User: The target is a STAS domain-containing protein from Ectothiorhodospira: MSEAHLESADRGLRLVGELTQETVPGLWAESQKRFKEGQGGCRVDLSGVTRTDSAGVALLVEWMRLCGGPQGGLRFVGVPDRMWDLVRLSDLDGVMPLERDD

The starting design is a 79-residue minibinder: SPEKLVKFWKEVKKVFGLPDNELSKKVIKLIKEGDEEKVEKEIKKLEKELKETDDPDEKKELKVVIMFLEVVLWVLEAN

Predicted starting complex, target first:
């Protein structure tokens, strides 16, 4: 059983859990509301993501779109290695604002 | 790479439970053609349809398709 949730965090949101076909549609719907009300901030912390597939990439892309696209100022931090791989496999590595943490 | 974007589109359809219909085929056609102007025109058309549609399932489909076409546009503009 896959579970995930959004948390408010300093200057943005923190995503916790598994990003799968089971969890992403609900998170996507919830995030529409948060970004519409200006609660998305400028930063999404992914360090709490324990598992992801291409559903997770789709979610991040939507958030990027809601924030004005690749130049809109939204940043993704704490990015799991698996997410980096999926971004490359999806042809998005040149457009997504992913930060490496040491 | 049109092949990578087509594959990603198919995964996105699966995630959101979208049907294989004429709109989904048009997304694939737009990816393969790689024509920024055609992609922009389709986005504007779908945005108008989204404003005029009251059906929740149709709204979800249009939102997901619009999102994906914007991704296509970003990839084309980056290259």
């Amino acid at each position: 059983m896959s579970e995930a949730h959004l948390e408010s965090a300093d200057r943005g949101l923190r995503l916790v859990g598994e990003l799968t076909q089971e969890t992403v549609p609900g998170l996507w719907a919830e995030s529409q509301k948060r970004f519409k009300e200006g609660q998305g901030g400028c930063r999404v912390d992914l360090s709490g993501v324990t598992r992801t597939d291409s559903a997770g990439v789709a979610l991040l892309v939507e958030w990027m779109r809601l924030c004005g696209g690749p130049q809109g100022g939204l940043r993704f931090v704490g990015v799991p290695d698996r997410m980096w791989d999926l971004v490359r496999l999806s042809d998005l590595d040149g457009v997504m604002p992913l930060e490496r943490d040491d | 790479s049109p092949e990578k974007l087509v594959k990603f589109w198919k995964e996105v359809k699966k995630v959101f439970g979208l049907p294989d219909n004429e709109l989904s085929k048009k997304v694939i056609k737009l990816i393969k053609e790689g024509d920024e102007e055609k992609v922009e025109k389709e986005i504007k058309k779908l945005e108008k349809e989204l404003k005029e549609t009251d059906d929740p399932d149709e709204k979800k489909e249009l939102k997901v398709v619009i999102m994906f076409l914007e991704v296509v546009l970003w990839v084309l503009e980056a290259n």

Where do they meet?

Model: Binder helices 1 and 4 cover a largely helical patch that includes the target's Trp28, Ser54, Val57, Val61 and Arg65, and reach loop residues such as its Pro70 and Asp91. All structures and outcomes here are computed predictions, not measurements.

User: Verdict on Glu11Asp + Lys63Glu?

Model: Predicted to be beneficial, so this becomes the working design. The shorter Asp11 keeps touching target Ser54 and adds a hydrogen bond to it. Binder Glu63 only grazes target Trp28, where the lysine rested. The new bond may help, but neither edit is tested alone.

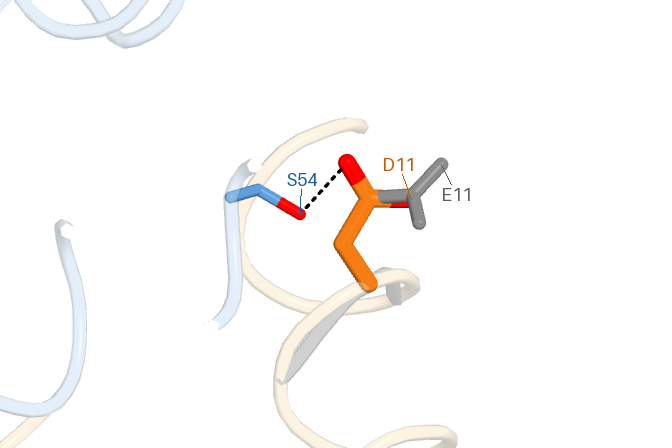
Glu11Asp beside target Ser54, with the old side chain gray, the new one orange and the target blue. Dashes in these pictures mark polar contacts in a single prediction; some don't hold up in repeat predictions, and the text doesn't count them.

User: Tighter or looser binding after Lys60Thr + Val71Ala?

Model: Tighter, as modelled, and both edits stay. Position 60 has no lasting target contact either way. Ala71 gives up valine's packing against target Val61, while binder Glu63 gains a hydrogen bond to target Trp28. Binder Ile66 replaces Met67 against target Arg65, and that methionine reaches target Ala58. Perhaps the smaller alanine lets helix 4 settle better.

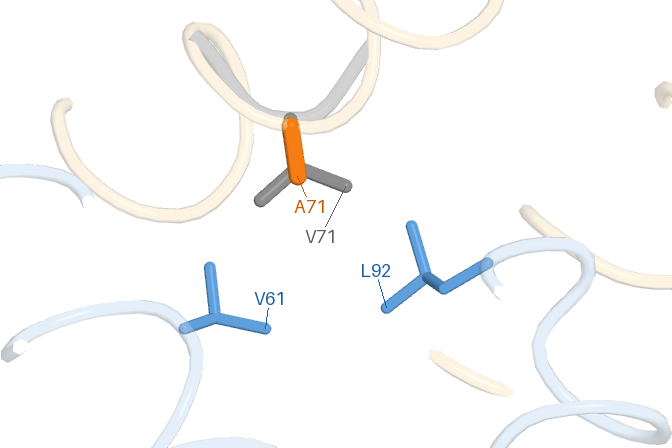
Val71Ala with target Val61 and Leu92.

User: Is Ile66Glu + Trp74Arg an upgrade?

Model: No, a large predicted downgrade, with no reliable binding pose. In the working design, Ile66 leans on target Arg65, and Trp74 lies against target Val61, Met64, Arg65, Gly69, Pro70 and Val95. Arginine probably suits that mostly nonpolar surface poorly, though Glu66 may contribute.

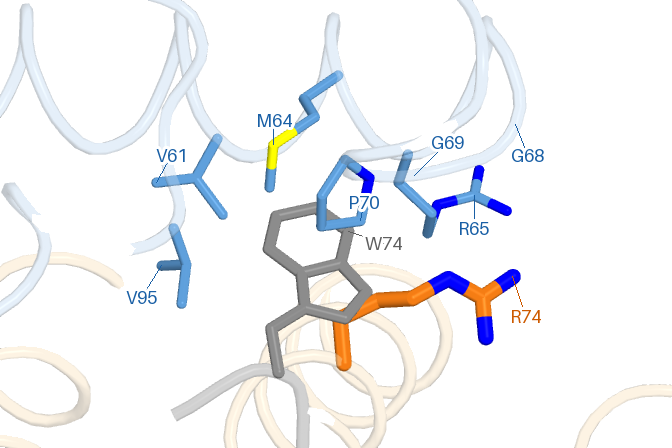
Trp74Arg with target Val61, Met64, Arg65, Pro70 and Val95.

User: Is Lys7Asn + Ile28Thr + Glu36Ile + Phe68Met worse at binding than the working design?

Model: No, it's predicted to be better, and all four carry forward. None touches the target steadily, before or after. Binder Phe8 gains packing on target Ala58, and binder Glu63 on target Trp28, so the benefit looks indirect.

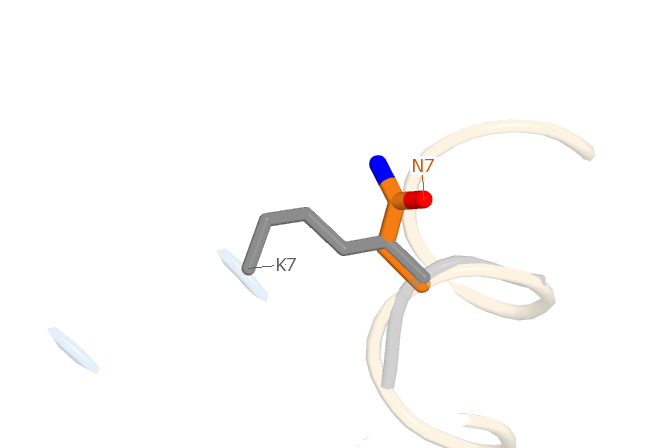
Lys7Asn, with no target residue close enough to draw.

User: Verdict on Phe8His + Glu70Asp?

Model: Detrimental, by the prediction. His8 hydrogen-bonds to target Ser90 but loses phenylalanine's contacts with target Ser54, Ala58 and Leu92. Either acid at 70 touches target Arg65, so the smaller, more polar ring is the likelier cause.

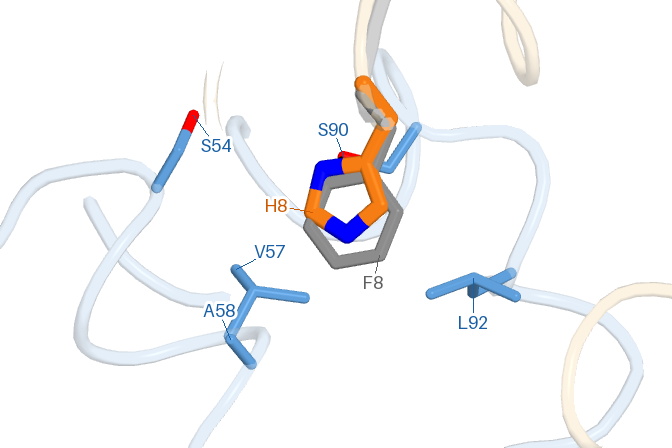
Phe8His with target Ser54, Val57, Ala58, Ser90 and Leu92.

User: Tighter or looser after Lys13Ala + Ser24Thr + Lys25Asp + Lys29Glu?

Model: Neither, really, in predicted binding, so the working design stands. These positions make no stable target contact in either version, and a new contact between binder Val12 and target Ala58 brings no evident gain.

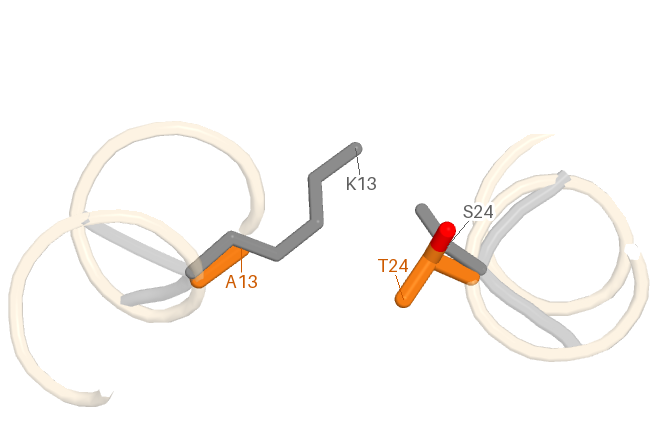
Lys13Ala and Ser24Thr, with no target residue near enough to show.

User: Is Val64Leu + Val75Leu an upgrade?

Model: No, a steep computed downgrade. Leu64 keeps valine's contact with target Trp28, and Leu75 presses on target Leu92 and Val95, which valine only brushed. Binder Phe16 gains target Val24, but binder Leu5 loses target Asp91. Extra bulk may shift the fit, though the contacts hardly explain so large a drop.

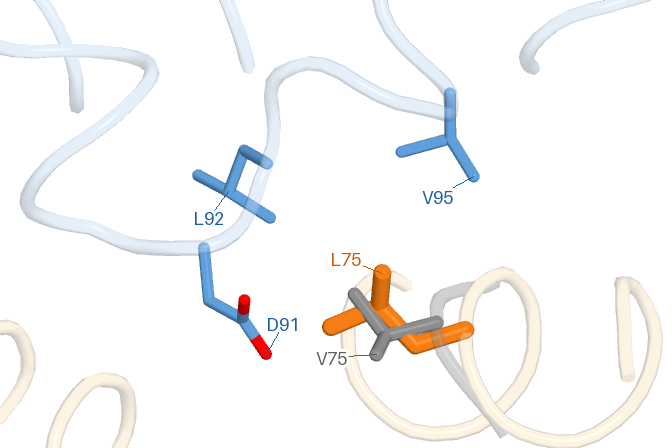
Val75Leu with target Asp91, Leu92 and Val95.

User: Does Lys4Trp + Glu63Tyr + Glu70Tyr + Trp74Phe bind worse than the working design?

Model: Yes, far worse in the prediction, with no dependable placement. The replaced residues all touched the target: Lys4 at its Leu89 and Asp91, Glu63 at its Trp28 and Gln32, Glu70 at its Arg65, and Trp74 around its Met64. No single edit can be blamed.

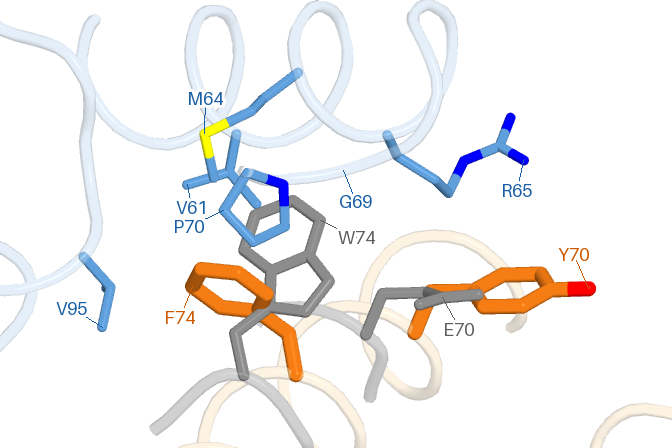
Trp74Phe and Glu70Tyr with target Val61, Met64, Arg65 and Pro70.

User: Verdict on Lys4Asn + Ile66Tyr?

Model: Neutral, as computed, and not kept. Asn4 adds a hydrogen bond to target Asp91, and Tyr66 rests on target Arg65 as isoleucine did. However, binder Leu5 leaves target Asp91, and binder Lys59 nears the similarly charged target Lys36. Gains and losses may cancel.

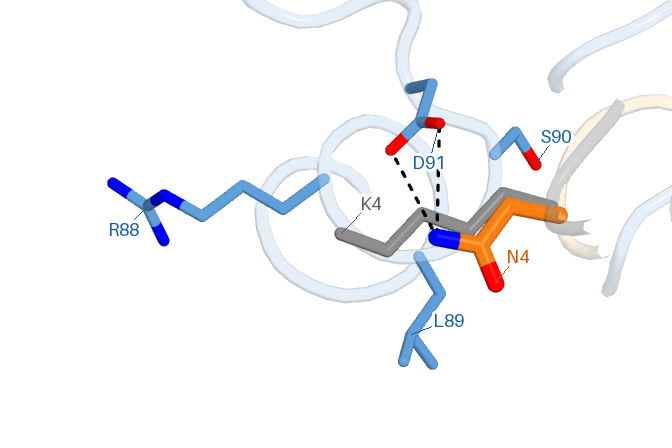
Lys4Asn with target Arg88, Leu89, Ser90 and Asp91.

User: Tighter or looser after Lys4Ile + Phe16Tyr?

Model: Expected to be much looser. Ile4 trades target Leu89 for Ser90. Tyr16 keeps the ring against target Pro25 and Trp28, but binder Glu63 loses its hydrogen bond to that tryptophan. The added hydroxyl might disturb this corner, or losing lysine's charge near target Asp91 might matter.

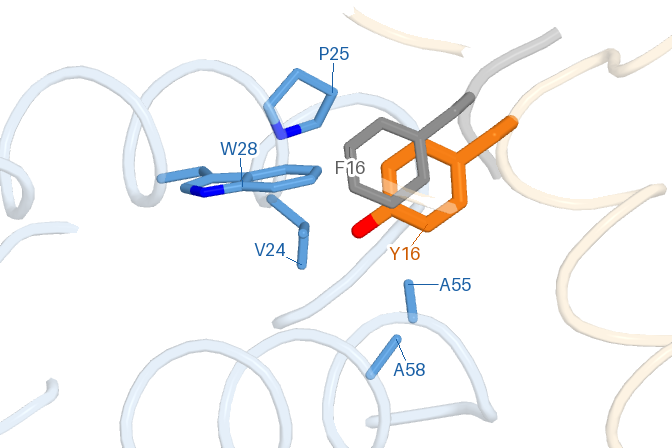
Phe16Tyr with target Val24, Pro25, Trp28, Ala55 and Ala58.

User: Is Asp11Ile + Phe16Leu an upgrade?

Model: No, a modelled downgrade. Ile11 touches target Ser54, but its side chain cannot hydrogen-bond as aspartate did. Leu16 meets target Val24 instead of Pro25 and Trp28, which probably prefer a flat ring.

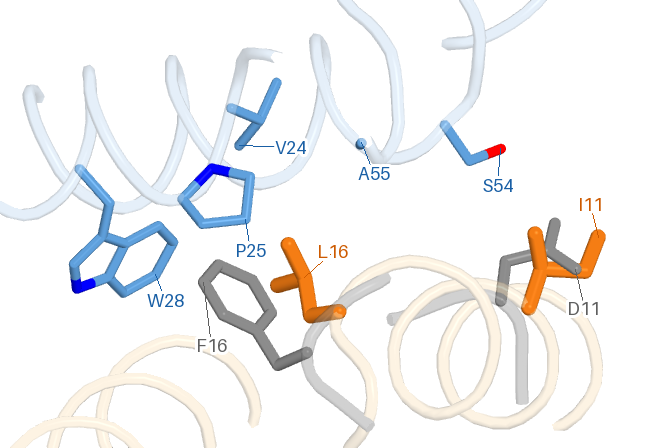
Phe16Leu and Asp11Ile with target Val24, Pro25, Trp28 and Ser54.

User: Is Lys4Phe + Val64Ser + Glu70Lys + Trp74Asp worse at binding?

Model: Yes, predicted to be far worse, and its pose is uncertain. Small polar groups replace Val64, which touched target Trp28, and the broad Trp74 ring. Lys70 puts a positive charge where glutamate met target Arg65. Any of these could hurt.

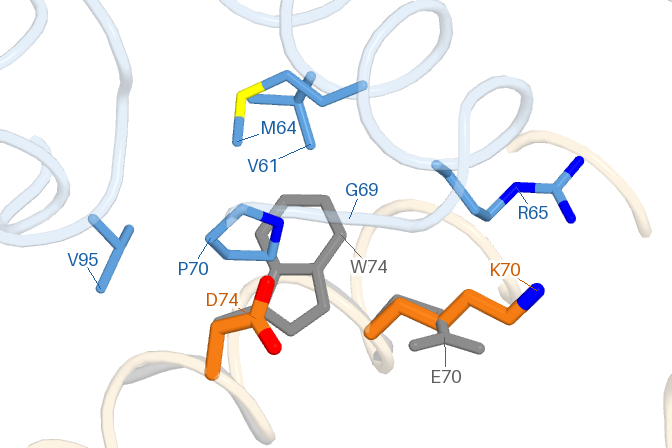
Trp74Asp and Glu70Lys, laid onto the earlier design's pose, with target Val61, Met64, Arg65 and Pro70.

User: Verdict on Val15Asp + Met67Phe?

Model: Strongly detrimental in the prediction. Where valine touched target Ala55, Asp15 sits against the like-charged target Asp53. It hydrogen-bonds to target Ser54, which binder Asp11 loses. Phe67 drops methionine's contacts with target Trp28 and Glu62. Repulsion and lost packing plausibly outweigh new contacts made by binder Phe16.

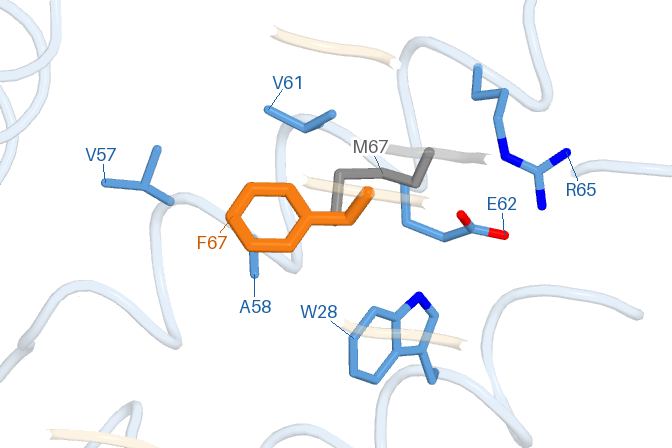
Met67Phe with target Trp28, Ala58, Val61 and Glu62.

User: Tighter or looser after Glu63Gln + Met67Phe?

Model: Far looser, as modelled. In this round Phe67 keeps methionine's partners, but Gln63 loses target Trp28 and Gln32, hydrogen bond included, and binder Ile66 leaves target Arg65. Either glutamate matters, or the rigid ring nudges the helix, or both.

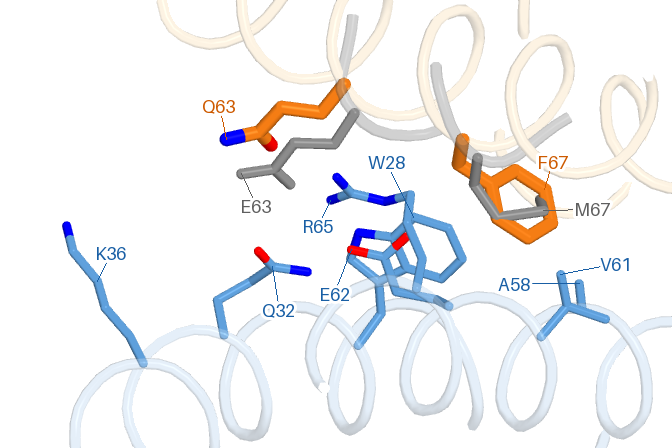
Met67Phe and Glu63Gln with target Trp28, Gln32, Ala58, Val61 and Glu62.

User: Is Ala71Ile + Trp74Val an upgrade?

Model: No, a severe predicted downgrade, without a trustworthy pose. Valine probably cannot span tryptophan's patch from target Val61 to Pro70, and isoleucine may crowd the spot where alanine skimmed target Val61 and Leu92.

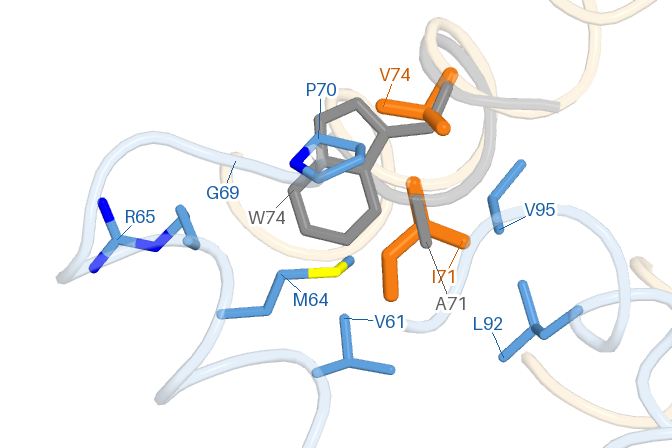
Trp74Val and Ala71Ile with target Val61, Met64, Pro70 and Leu92.

User: Does Val12Phe + Thr60Phe + Val64Ala + Ala71Ile bind worse than the working design?

Model: Yes, much worse by computation, and no convincing pose emerges. Binder Val12 and Ala71 only graze the target, so larger replacements may lack room, while Ala64 shortens a side chain that met target Trp28. These effects cannot be separated.

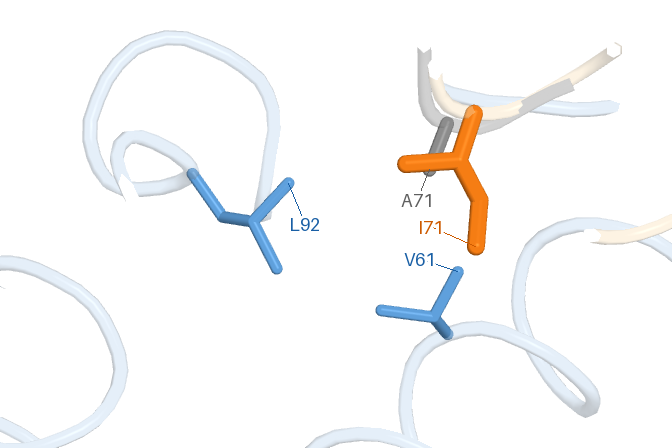
Ala71Ile with target Val61 and Leu92.

User: Verdict on Val12Phe + Lys14Glu?

Model: Predicted to be highly detrimental. Phe12 packs against target Ala58 and Val61, but binder Phe8 shifts off that alanine, and binder Glu63 loses both its bond and its packing with target Trp28. Position 14 just brushes target Gln21 either way. The new ring seems to displace useful contacts.

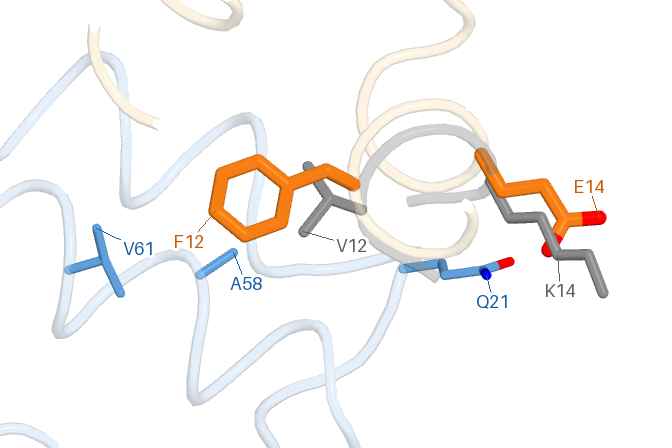
Val12Phe and Lys14Glu with target Gln21, Ala58 and Val61.

User: Which design is best overall?

Model: The working design from round four: SPEKLVNFWKDVKKVFGLPDNELSKKVTKLIKEGDIEKVEKEIKKLEKELKETDDPDEKTELEVVIMMLEAVLWVLEAN

It carries Lys7Asn + Glu11Asp + Ile28Thr + Glu36Ile + Lys60Thr + Lys63Glu + Phe68Met + Val71Ala. It is predicted to bind far better than the start, with a confidently modelled interface.

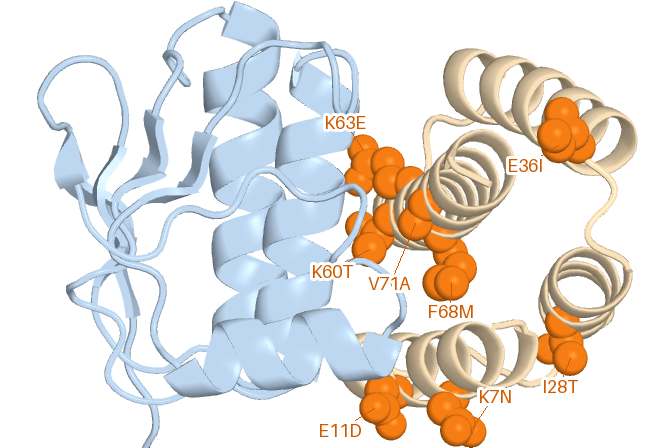
The final complex, target pale blue and binder pale orange, with side chains that differ from the start as orange spheres.

User: What does this target want from a binder?

Model: The predictions favor a nonpolar core: binder Phe8 against target Val57 and Leu92, binder Phe16 against target Pro25 and Trp28, a flexible binder Met67 over target Ala58 and Val61, and binder Trp74 across target Met64 and Pro70. Around it they favor hydrogen-bonding acids, Asp11 for target Ser54 and Glu63 for target Trp28, with small side chains at binder positions 12 and 71.

They disfavor variants that replace Trp74, alter either phenylalanine, add bulk at 12, 67, 71 or at 64 and 75 together, or put an acid beside target Asp53. Because the edits come in groups, each single-position preference remains an inference.